The starting design was a 124-residue nanobody against a DUF952 domain-containing protein from Brevibacillus.

Target sequence: MSLIVKTSNHSQWAEAQRTESIHFESLDTEGFIHCSTPAQVEAVLNKLYRGRNDILLLLLDESKVTAEIKYEQAKNGQLYPHIYGPLNLDAVVKTAAVLPDAEGNFHIDPETLTQDVI

Starting nanobody: QVQLVESGGGLVQAGGSLKVSCAASGRTFSVYMFAWFRQAPGKEREFVSGILWGGKTEYADSVKGRFTISRDNTKNTVSLQMDSLKPEDTAVYYCAARTGGRNLGWSPGDFAYWGQGTQVTVSS

Structure prediction before any mutation:
């Protein structure tokens, strides 16, 4: 099972379950949804989400995502998964709430994050 | 591959209203953004209106305030409500679709899938 991660929040996920859909603004503004591999999550959280107490990670089974996924290079030279269409909710196989430490830094172990997903 | 079929065209008097619809079949409707284009005799195909995945809409200046685009993901349809019609709105109206991409444009070349068109004629 190939997993990718979408950083979301508790409020957004709760609304998605009530409405049976989820929308990410980047789809309309950039043409795709930004995702990470499990190994990339910590760096993304510490760069873009530092100190946030509301983070809920959505673990996606890549094979269940209906829109096209492209791995594309960022400024740091790494390839990041981008979803070129809306995210179907049945691709979400696990959620993980994460909190930063007292200094606002996240510590994410990709093996723990992906544990118990079959 | 998505297949697009327009309907609802016809003859209407100036000042009147008409609704054209586009039925989509084949692939999952929700992965597309949609646009309406039109082509009058002797003119190039021009953008009329578009709708993104989140429901954000765009309109050509010539139709703003008179036309309303919508999409219904449960019925797999895109609609264009045309009010306060003018003779210069006379054209074949085409539904078009595309997937995501780094270049979100509203030119005909940005769209991969097209319907056959439906004729709208506005008389004086």
């Amino acid at each position: 099972m190939s997993l990718i991660v979408k950083t979301s929040n508790h409020s957004q996920w709760a609304e998605a379950q009530r409405t049976e859909s989820i929308h990410f603004e980047s789809l309309d503004t950039e043409g795709f949804i930004h995702c990470s591999t499990p190994a990339q999550v910590e760096a993304v959280l510490n760069k873009l989400y530092r100190g946030r107490n509301d983070i809920l990670l959505l673990l996606l089974d890549e094979s269940k995502v209906t829109a096209e996924i492209k791995y594309e290079q960022a400024k740091n030279g790494q390839l990041y998964p981008h979803i070129y269409g809306p995210l179907n909710l049945d691709a979400v196989v696990k959620t993980a709430a994460v909190l930063p430490d007292a200094e606002g830094n996240f510590h994410i172990d990709p093996e723990t994050l992906t544990q118990d997903v079959i | 591959q998505v297949q697009l079929v327009e309907s609802g065209g016809g003859l209407v008097q100036a000042g009147g209203s008409l609704k054209v619809s586009c039925a989509a079949s084949g692939r999952t409707f929700s992965v597309y953004m949609f646009a309406w284009f039109r082509q009058a005799p002797g003119k190039e195909r021009e953008f009329v209106s578009g709708i993104l995945w989140g429901g954000k809409t765009e309109y050509a200046d010539s139709v703003k305030g008179r036309f309303t685009i919508s999409r219904d993901n449960t019925k797999n349809t895109v609609s264009l409500q045309m009010d306060s019609l003018k003779p210069e709105d006379t054209a074949v109206y085409y539904c078009a679709a595309r997937t995501g991409g780094r270049n979100l444009g509203w030119s005909p070349g940005d769209f991969a899938y097209w319907g056959q068109g439906t004729q709208v004629t506005v008389s004086s």

All structures and binding effects here were predicted by computation, and none was measured. Residues are numbered sequentially along each chain, not by an antibody scheme.

CDR2 sat against a helical stretch of the target. Binder Leu52 and the Gly54 backbone met target Asp28, while Trp53 lay against target Leu27 and Pro86. In CDR3, Gly101 hydrogen-bonded to target Gly31, Arg102 engaged target Phe32, Glu72 and Tyr84, and Leu104 covered target Asp28, Glu30 and Gly31. Val31 in CDR1 rested on target Ala67. Each design was made from the best one so far, called the parent.

## Design 1: G54S

Gly54 in CDR2 hydrogen-bonded to target Asp28 through its backbone. The G54S variant showed better predicted binding and became the parent. Ser54 hydrogen-bonded to Asp28 and also reached target His23. A small hydroxyl side chain probably suited the neighboring carboxylate while adding contact that glycine could not offer.

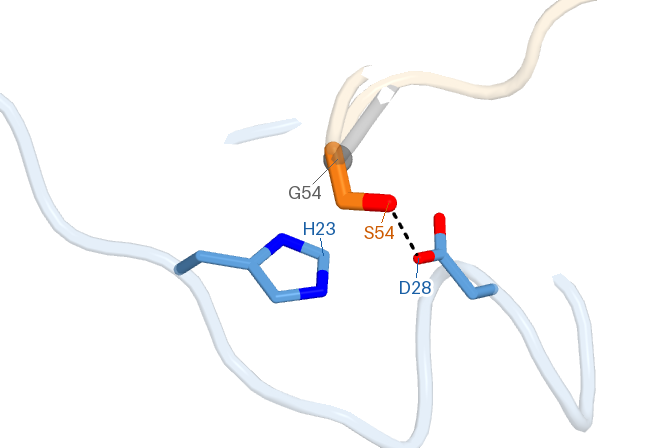
G54S beside target His23 and Asp28, with the old residue in gray, the new side chain in orange and target residues in blue. Only one of the repeated predictions is pictured each time, with dashes for its possible hydrogen bonds; some don't hold up in repeat predictions, and the text doesn't count them.

## Design 2: W53R

Trp53 in CDR2 lay against target Leu27 and Pro86. W53R was computed to be strongly unfavorable for binding. No reliable pose emerged, possibly because a flexible, charged side chain was a poor substitute for a broad ring on this nonpolar patch.

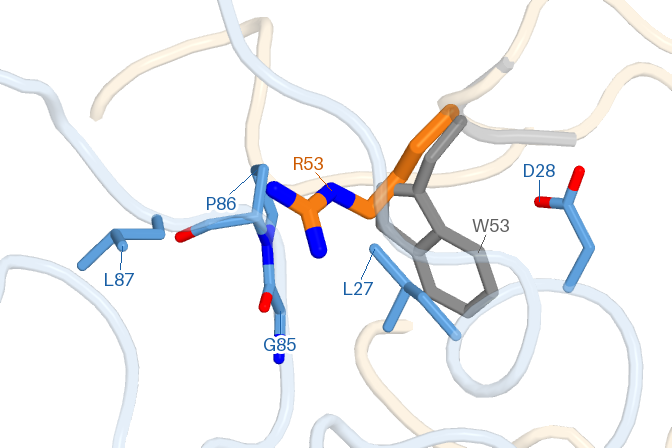
W53R overlaid on the parent's pose, near target Leu27, Asp28 and Pro86.

## Design 3: L52T and S54G

In CDR2, Leu52 leaned on target Asp28, and Ser54 contacted target His23 and Asp28. The model suggested that L52T with S54G left affinity lower than before. Thr52 and the Gly54 backbone both hydrogen-bonded to Asp28, but the His23 contact was gone. Undoing the earlier gain could explain the drop, though threonine's share was not separated.

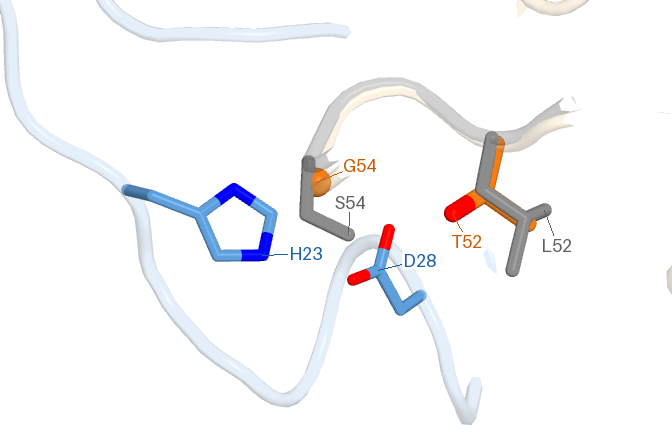
L52T and S54G with target His23 and Asp28.

## Design 4: L52Y and L104T

Binder Leu52 touched target Asp28, while Leu104 in CDR3 covered target Glu30 and Gly31. L52Y with L104T was flagged in the prediction as probably far looser than the parent. The nanobody could not be placed with confidence. Shorter, more polar threonine may have given up packing at 104, but this design alone could not assign the loss.

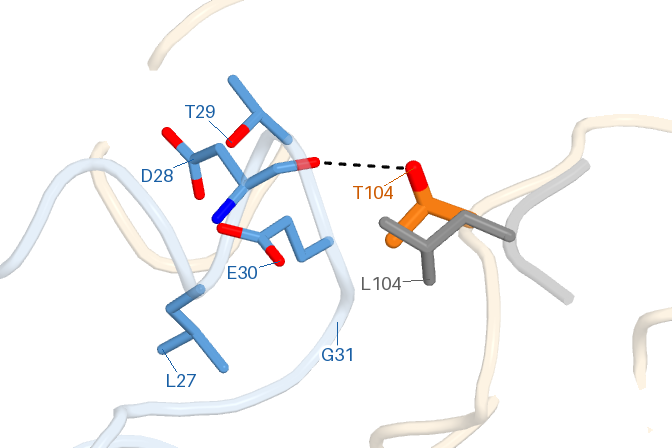
L104T beside the target stretch from Leu27 to Gly31.

## Design 5: S30Y and G100L

Ser30 in CDR1 grazed target Pro86, and Gly100 in CDR3 lightly met target Gly31 and Tyr84. For S30Y with G100L, the model returned severely impaired binding. The pose was uncertain. Both swaps added bulk, so either could have crowded the interface, and losing glycine may also have reshaped CDR3.

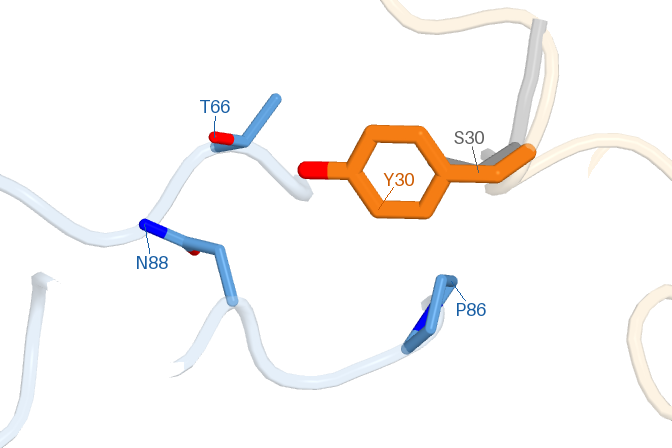
S30Y overlaid on the parent's pose, near target Thr66, Pro86 and Asn88.

## Design 6: W53L and S54K

Binder Trp53 covered target Leu27 and Pro86, next to Ser54 on target His23 and Asp28. After W53L and S54K, the modelled interface was plausibly much less stable. No dependable contacts could be read. Leucine may have covered too little of the nonpolar patch, or lysine may have been too long for serine's place.

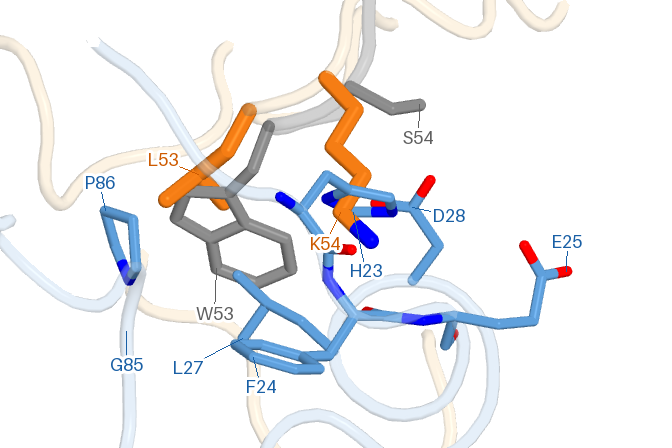
W53L and S54K overlaid on the parent's pose, near target His23, Leu27, Asp28 and Pro86.

## Design 7: S54K and R102H

Binder Ser54 contacted target His23 and Asp28, while Arg102 in CDR3 lay along target Phe32 and formed a salt bridge with target Glu72. The variant with S54K and R102H showed much poorer predicted binding. Its placement was unresolved. Histidine, short and mostly neutral, would struggle to keep the salt bridge, although lysine at 54 could also have been responsible.

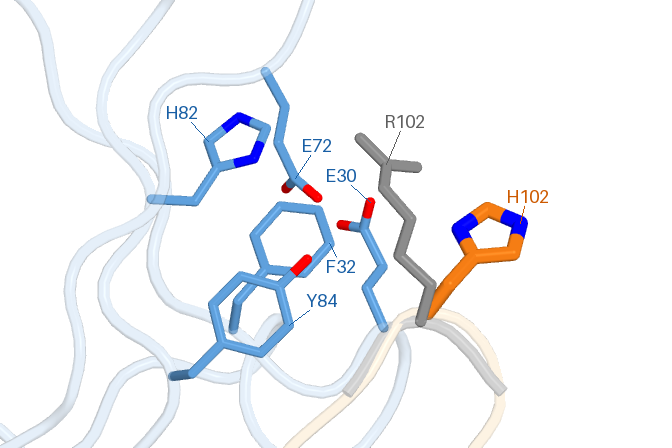
R102H among target Phe32, Glu72, His82 and Tyr84.

## Design 8: L52Y

Binder Leu52, resting against target Asp28, was now swapped alone. L52Y had essentially no computed effect on binding, and the parent was kept. Tyr52 rested on Asp28 as leucine had, suggesting room for a ring but little reward for one. This also pointed to L104T as the likelier cause of the loss in design 4.

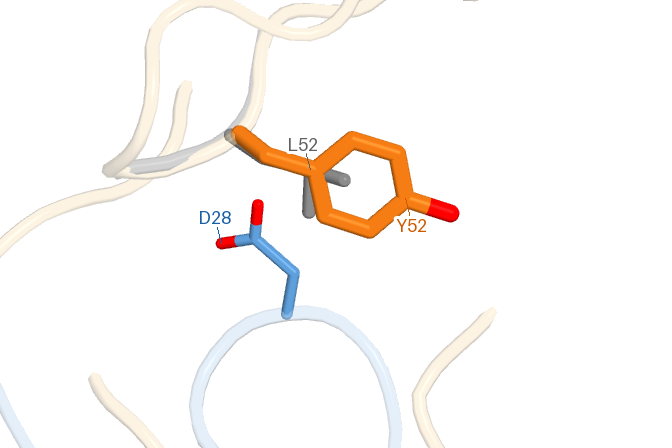
L52Y next to target Asp28.

## Design 9: L104Y

Binder Leu104 sat over target Glu30 and Gly31, where the helix gives way to a loop. The model suggested that L104Y left affinity far lower than before. It gave no trustworthy bound arrangement. Together with the threonine result, this implied a close fit for leucine that neither a larger ring nor a smaller polar group reproduced.

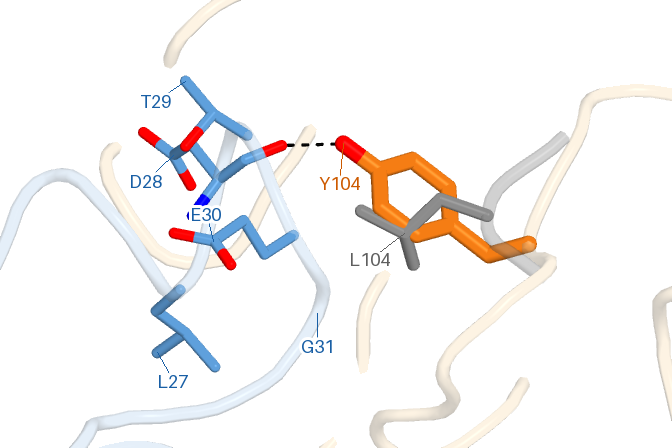
L104Y alongside target Asp28, Glu30 and Gly31.

## Design 10: R102K

Binder Arg102 touched target Phe32 and paired with Glu72 on a target strand. R102K was flagged as probably indistinguishable from the parent in predicted binding, and was not carried forward. Lys102 kept both interactions, so a long chain ending in a positive charge seemed to be enough here.

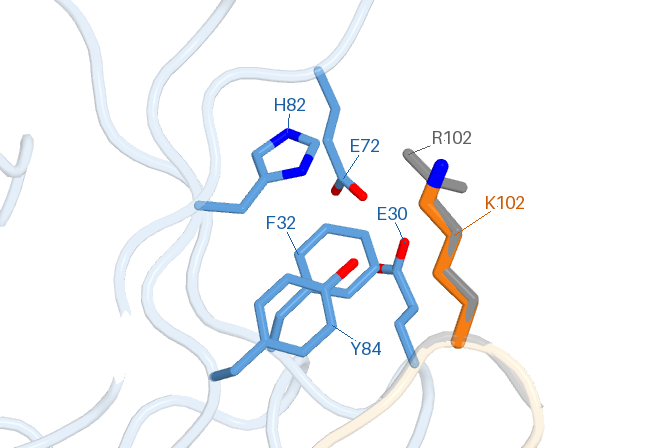
R102K with target Phe32, Glu72 and Tyr84.

## Design 11: S30T

Ser30 in CDR1 made only glancing contact with target Pro86. The model's output for S30T was essentially unaltered binding, so serine stayed. Thr30 was just as marginal to Pro86, and its extra methyl group probably found little to engage at the rim of the interface.

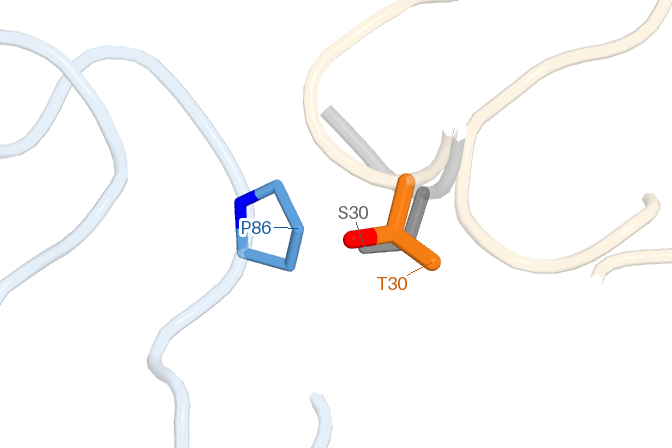
S30T near target Pro86.

## Design 12: L52F and L104Y

Binder Leu52 met target Asp28, and binder Leu104 met target Glu30 and Gly31. With L52F and L104Y, the predicted interface was plausibly far less stable. No convincing pose was found. L104Y had produced a large loss by itself, so little could be inferred about phenylalanine at 52.

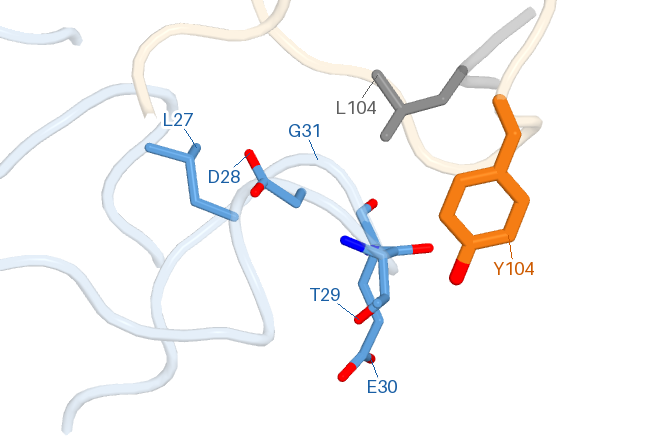
L104Y overlaid on the parent's pose, beside target Leu27 through Gly31.

## Design 13: W53Y

The indole of binder Trp53 bridged target Leu27 and Pro86. The W53Y variant showed far poorer binding in the prediction. Its contacts could not be established. As arginine had also fared badly, the patch probably favored tryptophan's large nonpolar face, which even another aromatic residue did not replace.

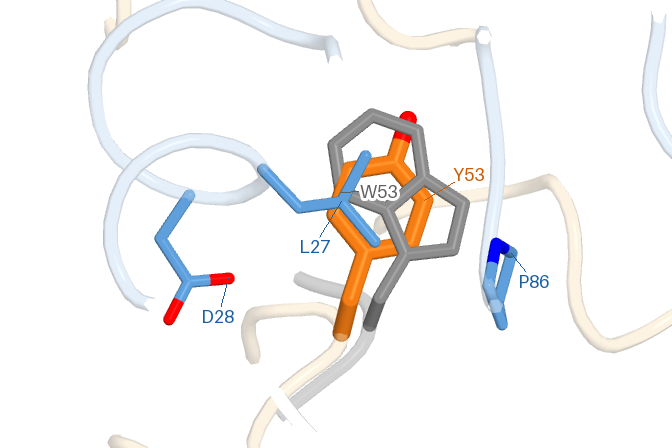
W53Y with target Leu27, Asp28 and Pro86.

## Design 14: R27P and L52N

Arg27 in CDR1 brushed target Thr66, and Leu52 in CDR2 leaned on target Asp28. R27P with L52N was predicted to be highly unfavorable. The binding geometry was left in doubt. Proline may have distorted CDR1, or polar asparagine may have lost packing that leucine and tyrosine both supplied.

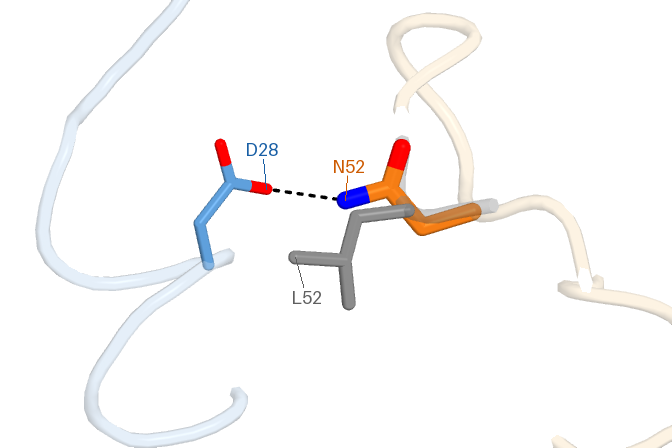
L52N beside target Asp28.

## Design 15: R27Q and G101N

Binder Arg27 just reached target Thr66, while Gly101 in CDR3 was hydrogen-bonded backbone to backbone with target Gly31. The model suggested that R27Q with G101N left affinity much lower than before. No credible complex emerged. Such a close backbone approach may leave no room for a side chain at 101, though neither swap was tried alone.

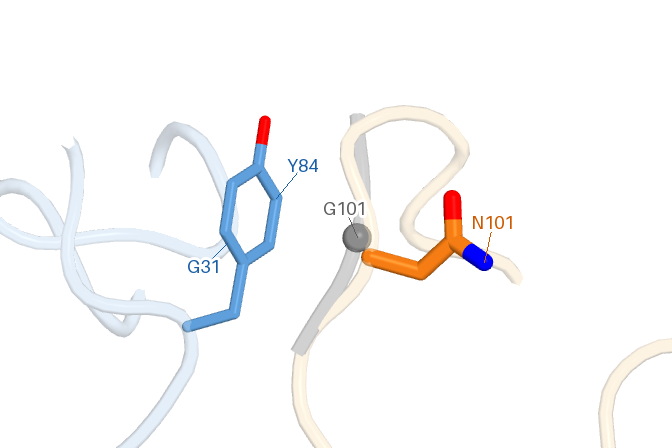
G101N near target Gly31 and Tyr84.

## Design 16: G100L and R102I

In CDR3, Gly100 skimmed target Gly31 and Tyr84, and Arg102 engaged target Phe32 and Glu72. The prediction flagged G100L with R102I as probably much looser than the parent. The pose was again unreliable. Isoleucine cannot form a salt bridge, but G100L had also been part of design 5, so either swap could have contributed.

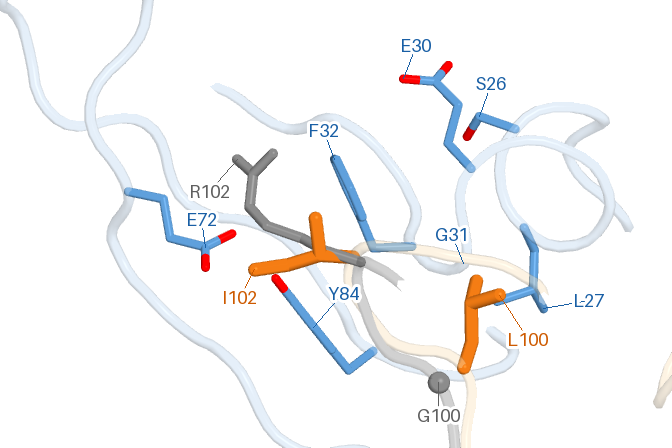
G100L and R102I overlaid on the parent's pose, near target Gly31, Phe32, Glu72 and Tyr84.

## Design 17: V31L and L52Y

In the parent, Val31 in CDR1 only grazed target Thr66 and Pro86, and Leu52 lay on target Asp28. After V31L and L52Y, the modelled interface was plausibly more stable, and this design became the parent. Leu31 settled against Ala67 in a target loop, while Tyr52 stayed on Asp28. Since L52Y alone had been neutral, leucine's longer nonpolar reach was the likely source of the gain, although the swaps may have cooperated.

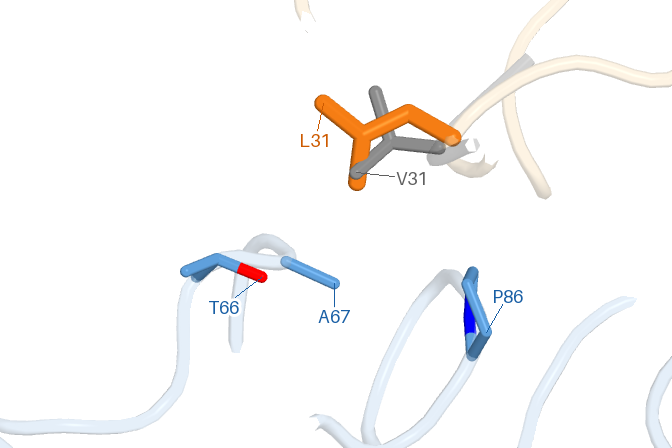
V31L with target Thr66, Ala67 and Pro86.

## Design 18: Y52L and S54L

Binder Tyr52 rested on target Asp28, which Ser54 held through backbone and side-chain hydrogen bonds. For Y52L with S54L, the model returned greatly impaired binding, and the parent was kept. Leu52 still touched Asp28, but Leu54 contacted only target His23. Leucine and tyrosine had earlier been interchangeable at 52, so the lost hydrogen bonds at 54 were the likelier cause.

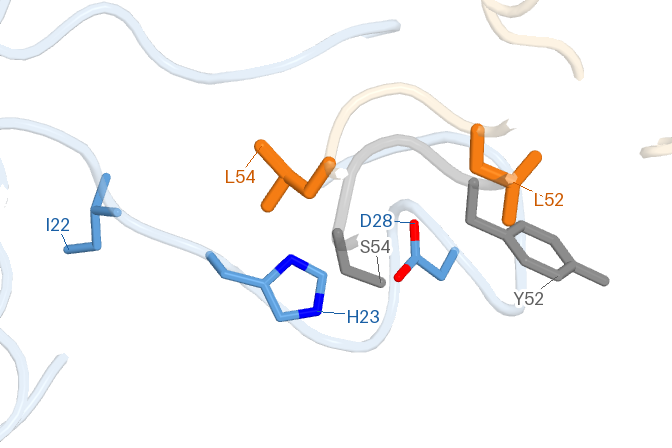
Y52L and S54L near target Ile22, His23 and Asp28.

## The best design and what the target favored

Design 17 was the best overall, carrying V31L, L52Y and G54S. Its predicted binding was far better than that of the starting design, with moderate confidence in the modelled interface.

Final nanobody: QVQLVESGGGLVQAGGSLKVSCAASGRTFSLYMFAWFRQAPGKEREFVSGIYWSGKTEYADSVKGRFTISRDNTKNTVSLQMDSLKPEDTAVYYCAARTGGRNLGWSPGDFAYWGQGTQVTVSS

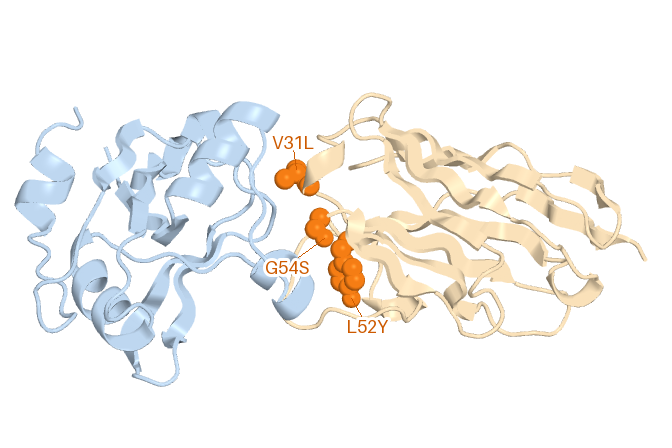
The whole final complex, with the target in pale blue, the binder in pale orange and the V31L, L52Y and G54S side chains as orange spheres.

The predictions favored a binder that gripped the target's Leu27 to Phe32 stretch with CDR2 and CDR3. In CDR2, that meant tryptophan at 53 over target Leu27 and Pro86, and a small hydrogen-bonding serine at 54 for target Asp28, with either leucine or tyrosine at 52. In CDR3, it meant a long, positive side chain at 102 for target Phe32 and Glu72, and leucine at 104 against the end of the helix. In CDR1, leucine at 31 appeared to add useful contact with target Ala67.

The predictions argued against replacing binder Trp53 or Leu104. Less directly, because those swaps came in pairs, they also argued against bulk at 54, loss of the charge at 102, and side chains in place of Gly100 or Gly101, where the binder's backbone ran close to target Gly31.